The binder covers a patch of strands and loops on the copper chaperone PCu(A)C from Pseudonocardia, whose sequence here may represent just one domain. It is an 84-residue minibinder that lays two helices across this surface.

Target sequence: MTGSLTGCGAGQLAQTSEQQSAVSGASGDVGPGIALRDVKFPYPADPTGRYPVRSAVAVLAVIINHGSHADELVAVTSPYADPAQMVGTTQIPPDRNLVCGPDPAQPASPLIVGSVRVVLVTNTVLRAGLDTPVTFRFRQAGEVTLLVPMAA

Starting binder sequence: SSHFLSGPNAAKTAAILMQFIRNNLPEMQKLPPSEKEAPKKVFRKLLKMQGLSKKEIRKLMRLFNRMIEGDEEAQEEFERLLSQ

Co-folded model of the target and the binder:
């Protein structure tokens, strides 16, 4: 079968876009000014793809403040865990980004104002292939709940 | 038409619950019976965190408990309730 003409993307671009979105973490917006991008958990070390109960699970994310006023990440919660411990920079000036995760050796963008380590301690097993509801609350923008996948 | 969920966040709550089911239900249905109780507990917690009333929680949990066992009629009713 000569599938080469079929491979010319006869409307298959949308499926490619969905797969690219699935490789990226979860995304969402909070109020008019805050964007959450690439929100995910590291893949667990456990070979069965699980974070056991009482595991520490890092939350990876990029938080973008497109607004005209500073904001602050004040809480990260989930029904799967105790409220997150947050250590580091939590304030996000206008037109700046905050990274949830380890400090990079080299900044990926000059817009990055800092980093915060956000750690959930599980009260329920997290499984690869299932998305975990996580709520991000900001002082000004309000809150949003995202369905957070494990990184591929 | 009826609006099962009410309040200022009803539309957002409906969207997250519909997305949760779309994203997770197929994999939850594959779990062994002994492992299906944890998803039920977590879903109840999610409903509480979204601020649903006891009546709303009872109805949605009754449907979810059937859905996790593959009951398509329960899933249709769940989706109907949240689509209004």
């Amino acid at each position: 079968m000569t599938g080469s003409l079929t491979g010319c993307g006869a409307g298959q671009l949308a499926q490619t876009s969905e797969q690219q979105s699935a490789v990226s973490g979860a995304s969402g917006d909070v109020g008019p000014g805050i964007a959450l991008r690439d929100v995910k958990f590291p893949y667990p070390a456990d070979p069965t793809g699980r974070y056991p109960v009482r595991s520490a699970v890092a939350v990876l994310a990029v938080i973008i403040n497109h607004g005209s006023h500073a904001d602050e990440l004040v809480a990260v919660t989930s029904p799967y865990a105790d409220p997150a411990q947050m250590v580091g920079t939590t304030q996000i000036p206008p037109d700046r980004n905050l990274v949830c995760g380890p400090d990079p050796a080299q900044p990926a963008s000059p817009l990055i104002v800092g980093s915060v380590r956000v750690v959930l301690v599980t009260n329920t097993v997290l499984r690869a292939g299932l998305d975990t509801p996580v709520t991000f609350r900001f002082r000004q923008a309000g809150e949003v709940t995202l369905l957070v996948p494990m990184a591929a | 038409s009826s609006h099962f969920l009410s309040g200022p966040n009803a539309a957002k709550t409906a969207a997250i619950l519909m997305q949760f089911i779309r994203n997770n239900l197929p994999e939850m249905q594959k779990l062994p019976p002994s492992e299906k109780e944890a998803p039920k507990k977590v879903f109840r917690k999610l409903l509480k965190m979204q601020g649903l009333s006891k009546k709303e929680i009872r109805k949605l949990m009754r449907l979810f408990n059937r859905m996790i066992e593959g009951d398509e009629e329960a899933q249709e009713e769940f989706e109907r309730l949240l689509s209004q």

The binder's first helix runs over the target's strand residues P133, T145 and L147 and reaches the loop carrying L130 and D131. Its second helix lies against the target's loop residues S78, P79, Y80, T124 and R127. Nothing here was measured in a lab: all structures and outcomes are computed predictions. Each mutant carries one edit to the best design so far, initially the starting binder, and is compared with that design.

## Mutant 1: K45->D

Would K45->D be likely to compromise the binder's hold on the target? Yes, the predicted hold is far weaker. K45, in the binder's second helix, rests against the target's P79, while the aspartate mutant cannot be placed reliably on the target. Aspartate is much shorter and reverses the charge, so lysine's reach or its positive tip may matter. K45 stays.

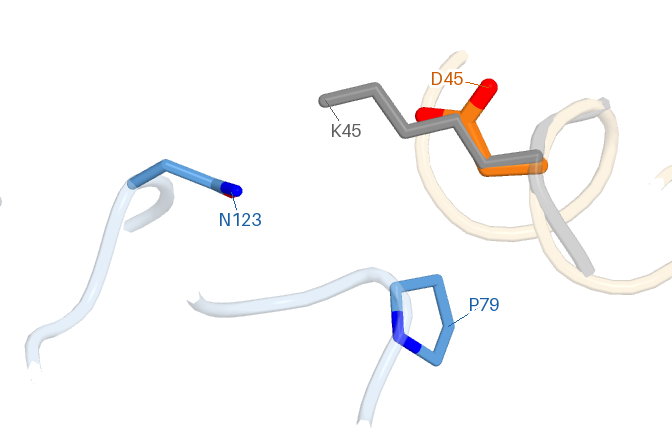
K45->D near the target's P79 and N123, with the mutant laid onto the earlier pose, the old side chain gray, the new one orange and target residues blue. These views use one predicted model apiece and draw its polar contacts as dashes; the text follows the consensus of the predictions, so the two can differ.

## Mutant 2: N24->Y

How is binding affected by N24->Y? Very negatively, according to the prediction. In the binder's first helix, N24 nestles against the target's L130 and D131 and hydrogen-bonds to the backbone of D131. With tyrosine, no dependable binding arrangement emerges. A bulky ring probably cannot reproduce the close fit of a small amide against a backbone, and the edit is dropped.

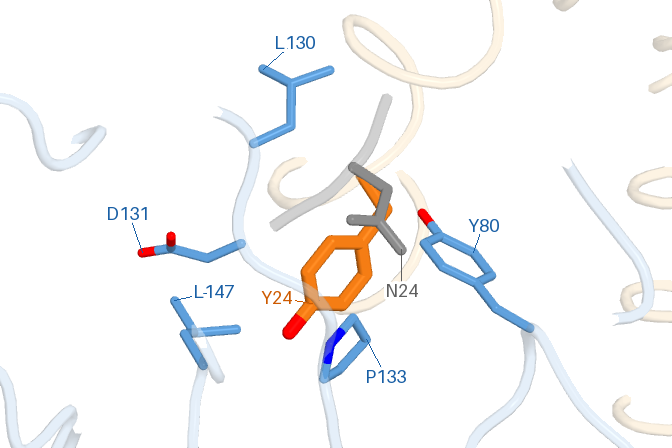
N24->Y with the target's Y80, L130, D131, P133 and L147.

## Mutant 3: N24->P

How does N24->P look for binding? Poor: predicted binding deteriorates sharply, and the binder's position is again uncertain. Proline has no side-chain group to take over the hydrogen bond to the target's D131, and it may also distort the helix. Since a compact replacement fares badly too, the missing amide is a plausible common cause. N24 remains.

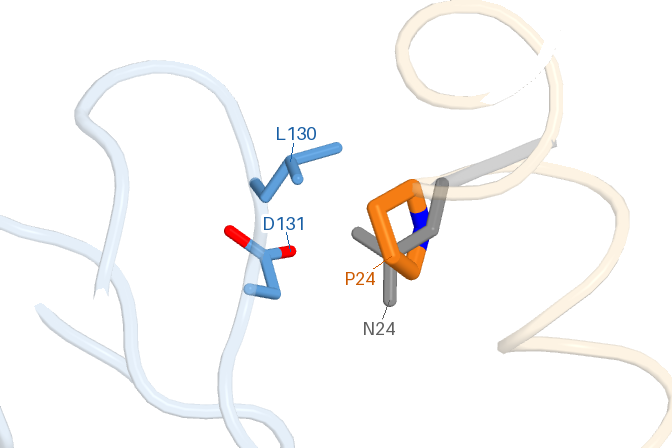
N24->P beside the target's L130 and D131, with the mutant laid onto the earlier pose.

## Mutant 4: M28->Y

If the binder carried M28->Y, would its binding get stronger? No, it is expected to weaken greatly. M28, in the first helix, only grazes the target's Y80 and L130, yet the tyrosine mutant has no trustworthy placement. Such light contacts do not explain the loss, though a rigid ring may not fit where flexible methionine does. The edit is discarded.

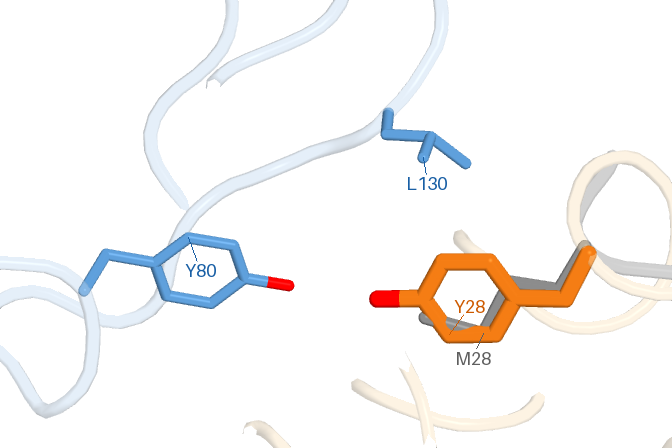
M28->Y near the target's Y80 and L130, with the mutant laid onto the earlier pose.

## Mutant 5: V42->P

What does V42->P do to complex formation? It is predicted to favour it. V42, in the binder's second helix, touches the target's P79, Y80 and T124. Proline keeps Y80 and T124 but gives up P79, and the binder's M49 loses touch with the target's S78. The contacts alone do not account for the gain; perhaps proline's constrained backbone shapes the helix to suit these loops. This mutant becomes the best design so far.

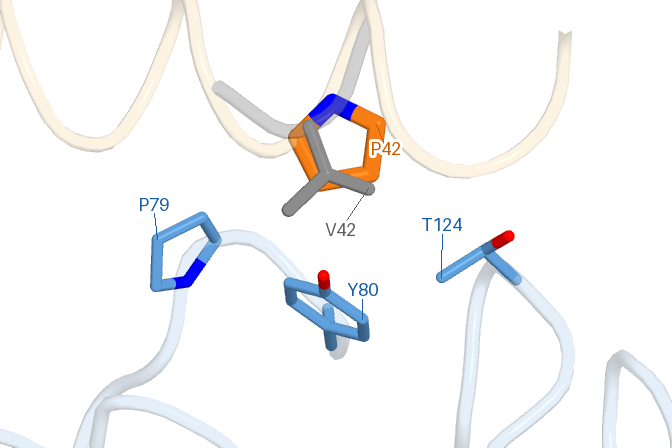
V42->P with the target's P79, Y80 and T124.

## Mutant 6: F20->Y

Does the F20->Y mutant retain less affinity than the best design so far? Yes, far less in the prediction. F20, in the first helix, lies on the target's nonpolar P133 and L147. Tyrosine keeps L147, leaves P133 and forms a hydrogen bond to the target's Y80. Its hydroxyl may be costly to accommodate in this greasy spot, even with a bonding partner. F20 stays.

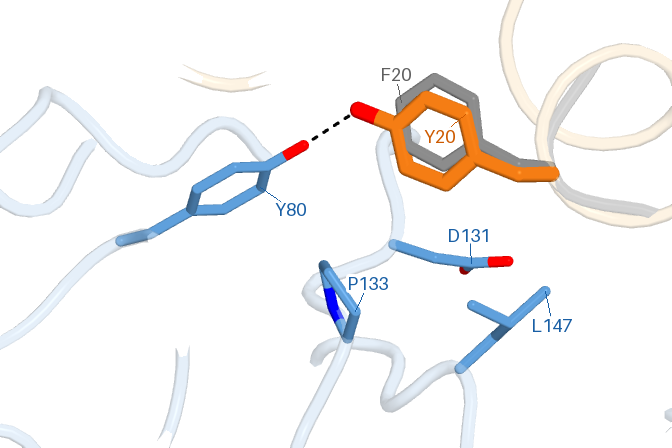
F20->Y with the target's Y80, D131, P133 and L147, and the old binder laid onto the new pose.

## Mutant 7: K45->L

Would K45->L be likely to loosen the binder's grip? Yes, the modelled grip is much looser. Leucine touches the target's P79 just as lysine does, although the binder's L31 loses contact with the target's R127. Covering P79 therefore seems insufficient. Both leucine and aspartate lack lysine's length and positive charge, but the contacts do not reveal which matters. Lysine is retained.

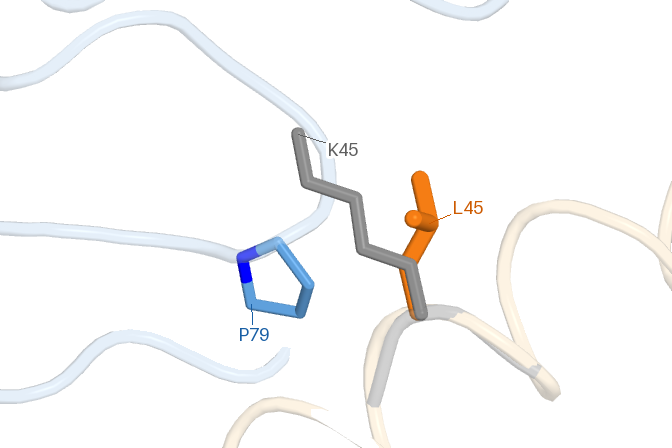
K45->L beside the target's P79, with the old binder laid onto the new pose.

## Mutant 8: P39->E

How does binding respond to P39->E? Positively, as computed. P39, in the binder's second helix, has no lasting contact with the target. Glutamate leans against the target's Y80, hydrogen-bonds to it and forms a salt bridge with R127, while the binder's M49 regains S78. An acid that can reach both a tyrosine and an arginine plausibly ties these two target loops to the helix. The edit joins V42->P in the best design so far.

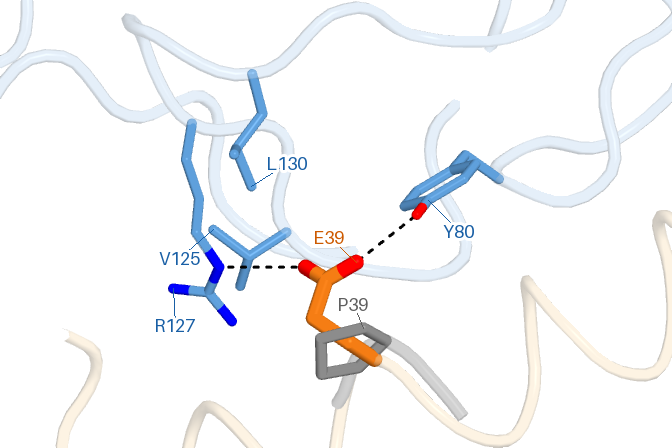
P39->E with the target's Y80, V125, R127 and L130.

## Mutant 9: F20->L

How does F20->L look for binding? Unremarkable, with predicted binding about the same. Leucine keeps phenylalanine's contact with the target's L147 and loses the one with P133. This suggests that neither an aromatic ring nor the P133 contact is essential at this position, and it points to the hydroxyl as tyrosine's problem. With no gain, F20 stays.

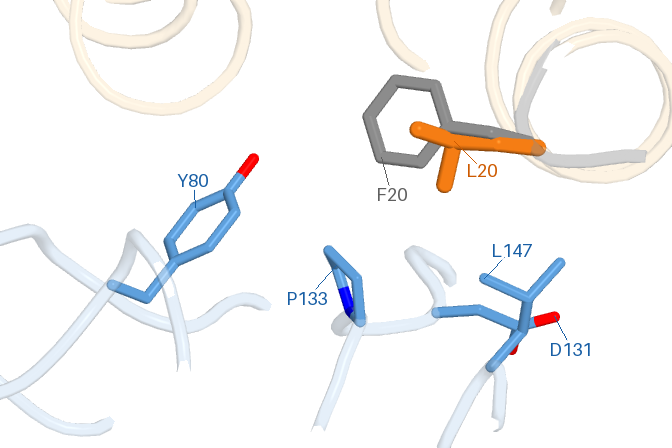
F20->L with the target's Y80, D131, P133 and L147.

## Mutant 10: F20->D

Would a binder carrying F20->D bind more strongly? No, it is predicted to bind far more weakly. Aspartate still touches the target's L147 but not P133, and the binder shifts. Its L31 comes away from the target's R127, and its E39 no longer leans on Y80. Placing a charge against nonpolar surface is probably costly, and alongside tyrosine and leucine it suggests that position 20 needs a purely nonpolar side chain. The edit is dropped.

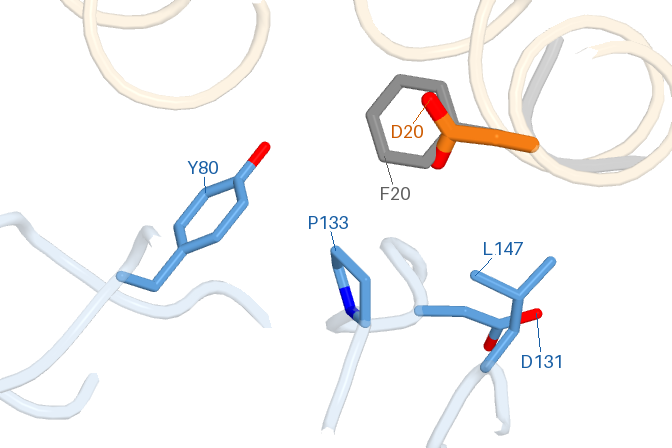
F20->D with the target's Y80, D131, P133 and L147.

## Mutant 11: E39->W

What effect does E39->W have on complex formation? It is predicted to disfavour it. Tryptophan lies against the target's Y80 and L130, hydrogen-bonds to the backbone of V125, and bonds to Y80 through its own backbone. However, the salt bridge to R127 is gone, and the binder's M28 and M49 lose the target's L130 and S78, respectively. The added bulk apparently cannot make up for the charge pairing, so E39 remains.

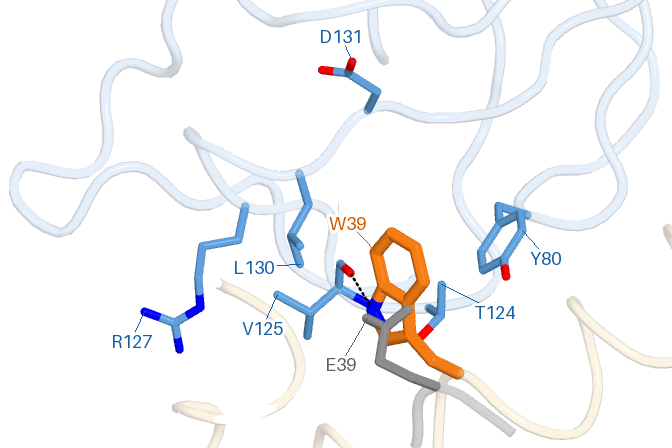
E39->W with the target's Y80, T124, V125, R127, L130 and D131.

## Mutant 12: N23->L

Does the N23->L mutant keep less affinity than the best design so far? No, its computed affinity is about the same. N23, in the first helix, hydrogen-bonds to the target's D131, whereas leucine settles against L147. The nonpolar contact may offset the lost bond, or that bond may contribute little. The edit is not carried forward.

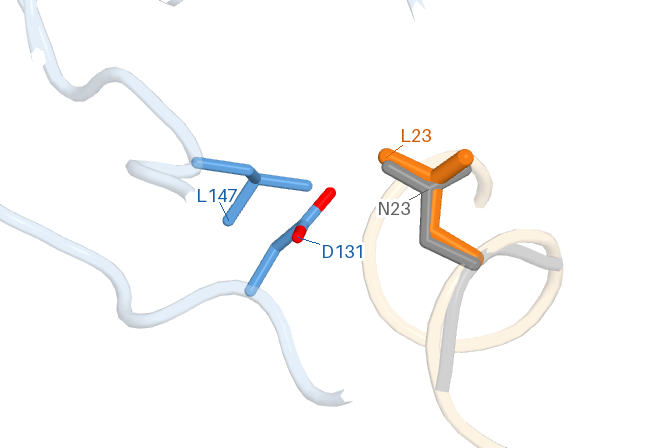
N23->L with the target's D131 and L147.

## Mutant 13: E39->K

Is E39->K likely to compromise the hold on the target? Yes, the predicted hold weakens. Lysine makes the same hydrogen bonds to the target's Y80 and V125 as tryptophan, and likewise lacks the salt bridge to R127. The binder's I16 and F20 pick up the target's L147 and Y80, but its E35 loses the salt bridge to R50 and close packing with R127, and its P42 leaves T124. Both replacements suggest that the acid is what counts beside R127, which may even repel lysine. E39 stays.

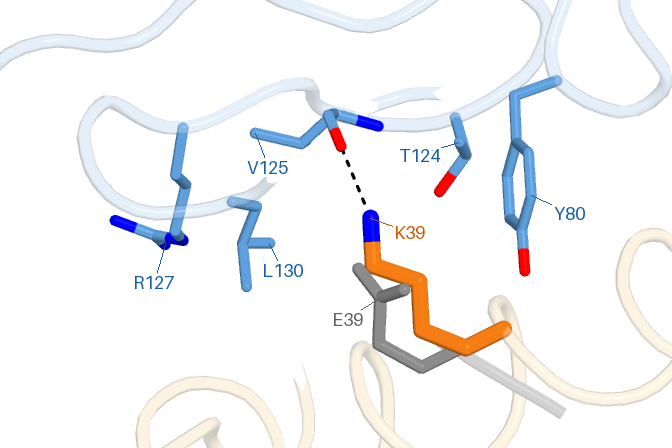
E39->K with the target's Y80, T124, V125, R127 and L130.

## Mutant 14: L31->M

How is binding affected by L31->M? It isn't, really, in the prediction. L31, in the loop between the binder's first two helices, rests on the target's R127, while methionine merely brushes R127 and L130. The snugness of this contact seems to matter little, and leucine is kept.

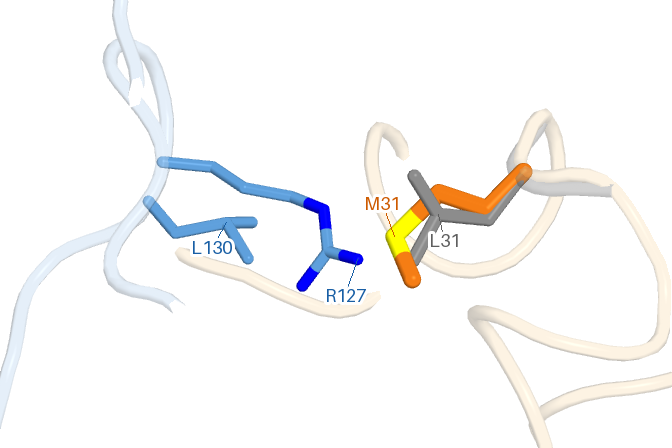
L31->M with the target's R127 and L130, and the old binder laid onto the new pose.

## Mutant 15: E35->D

What is the outlook for binding with E35->D? Essentially no change is expected. E35, in the binder's second helix, forms salt bridges with the target's R50 and R127 and lies against the latter. Aspartate preserves all of this, so the shorter acid apparently reaches well enough. E35 stays in the design.

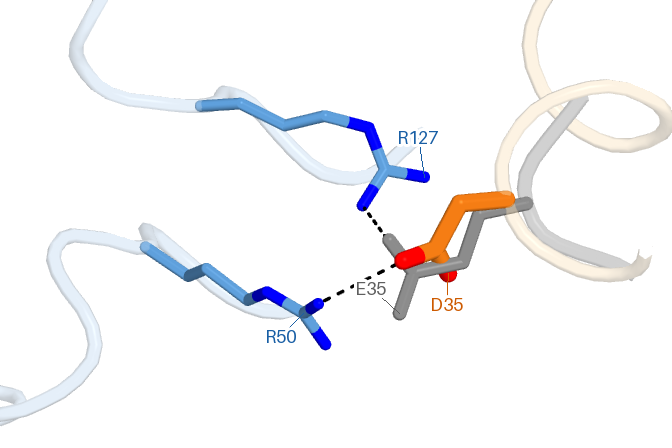
E35->D with the target's R50 and R127.

## Mutant 16: K12->N

If the binder carried K12->N, would binding strengthen? No, it is predicted to stay about the same. K12, in the first helix, makes only a glancing contact with the target's E143, and asparagine has no persistent contact. Opposite charges that scarcely meet probably contribute little, especially when exposed to water. The edit is not kept.

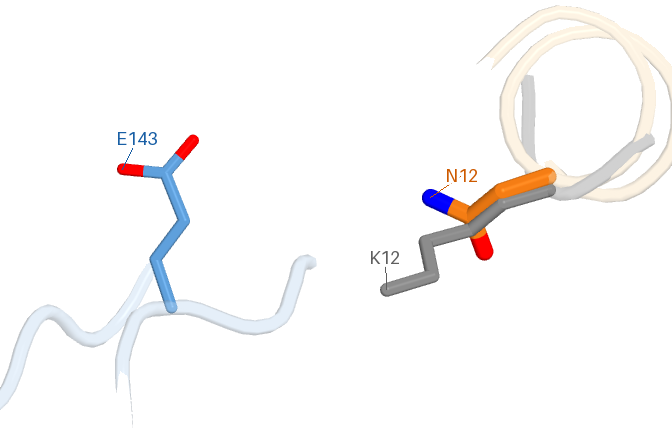
K12->N near the target's E143.

## Mutant 17: E27->L

What happens to complex formation with E27->L? It is predicted to be largely unaffected. E27, in the binder's first helix, touches the target's L130, and leucine touches both L130 and G129. Glutamate's carbon stem may already provide what this contact needs, leaving its charge dispensable. E27 remains.

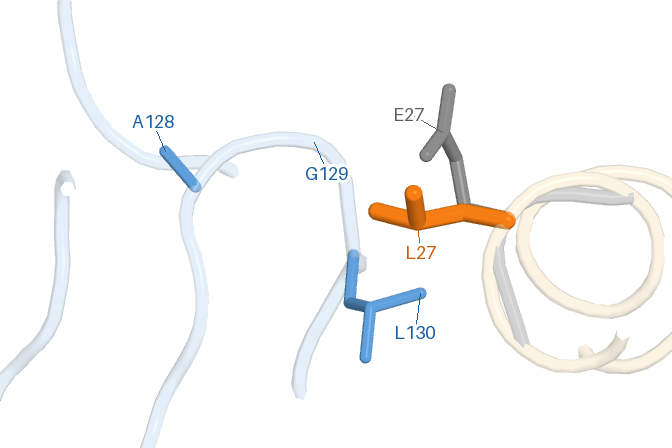
E27->L with the target's A128, G129 and L130, and the old binder laid onto the new pose.

## Mutant 18: K12->A

Does the K12->A mutant retain less affinity than the best design so far? No, the modelled affinity is about equal. Alanine gives up lysine's faint contact with the target's E143 and finds no steady replacement. As with asparagine, position 12 appears to lie outside the working interface. Lysine stays.

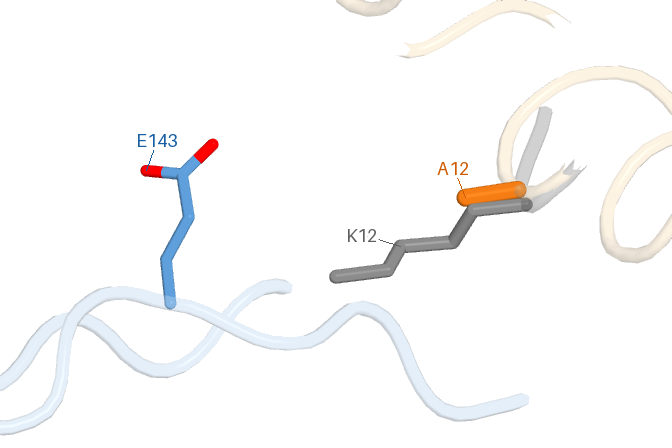
K12->A near the target's E143.

## Mutant 19: N24->F

Would N24->F be likely to weaken the binder's hold? Yes, the prediction shows a large loss. Phenylalanine still touches the target's L130 and D131 but cannot hydrogen-bond to the D131 backbone. The binder's N23 also loses its bond to D131, and its L31 leaves the target's R127. All three replacements of N24 remove the amide, supporting the inference that its backbone bond anchors the helix. The edit is discarded.

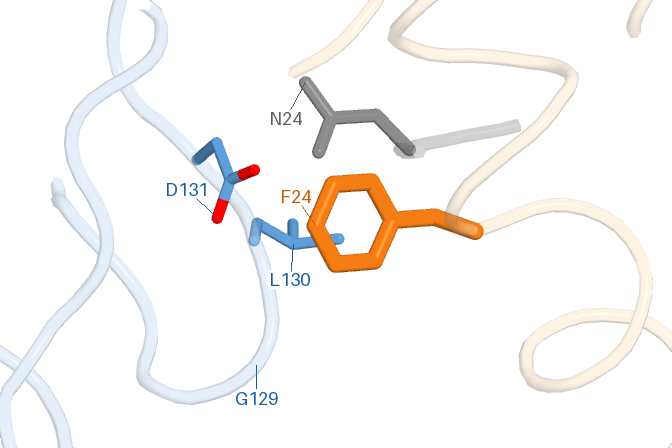
N24->F with the target's G129, L130 and D131.

## What this target wants

The best design overall carries V42->P and P39->E. Its predicted binding is far better than the starting binder's, and its interface is modelled with confidence.

Final binder sequence: SSHFLSGPNAAKTAAILMQFIRNNLPEMQKLPPSEKEAEKKPFRKLLKMQGLSKKEIRKLMRLFNRMIEGDEEAQEEFERLLSQ

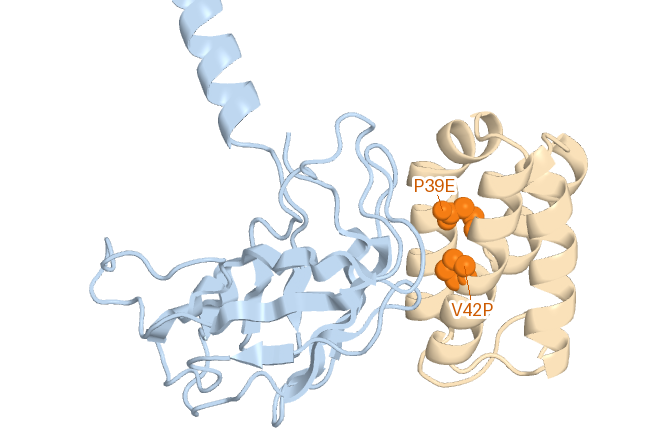
The whole final complex, with the target pale blue, the binder pale orange and the side chains that differ from the start shown as orange spheres.

Along the binder's first helix, the predictions favour a nonpolar side chain at position 20, either phenylalanine or leucine, against the target's L147. They favour asparagine at 24, bonded to the backbone of the target's D131, and methionine over tyrosine at 28, beside L130.

Along the second helix, they favour glutamate at 39 to engage the target's Y80 and R127, proline at 42 against Y80 and T124, and lysine at 45 over P79. Either acid serves at 35, facing the target's R50 and R127. Binder positions 12, 23, 27 and 31 tolerate the replacements tried. The binder's I16, Q19, L46 and M49 also touch the target, but their preferences are untested.

The predictions argue against a hydroxyl or an acid at 20, an aromatic ring or proline at 24, tryptophan or lysine at 39, and aspartate or leucine at 45. Above all, they favour keeping the bond to the D131 backbone, the nonpolar cover on L147 and the charge pairing with R127 over simply adding bulk or new hydrogen bonds.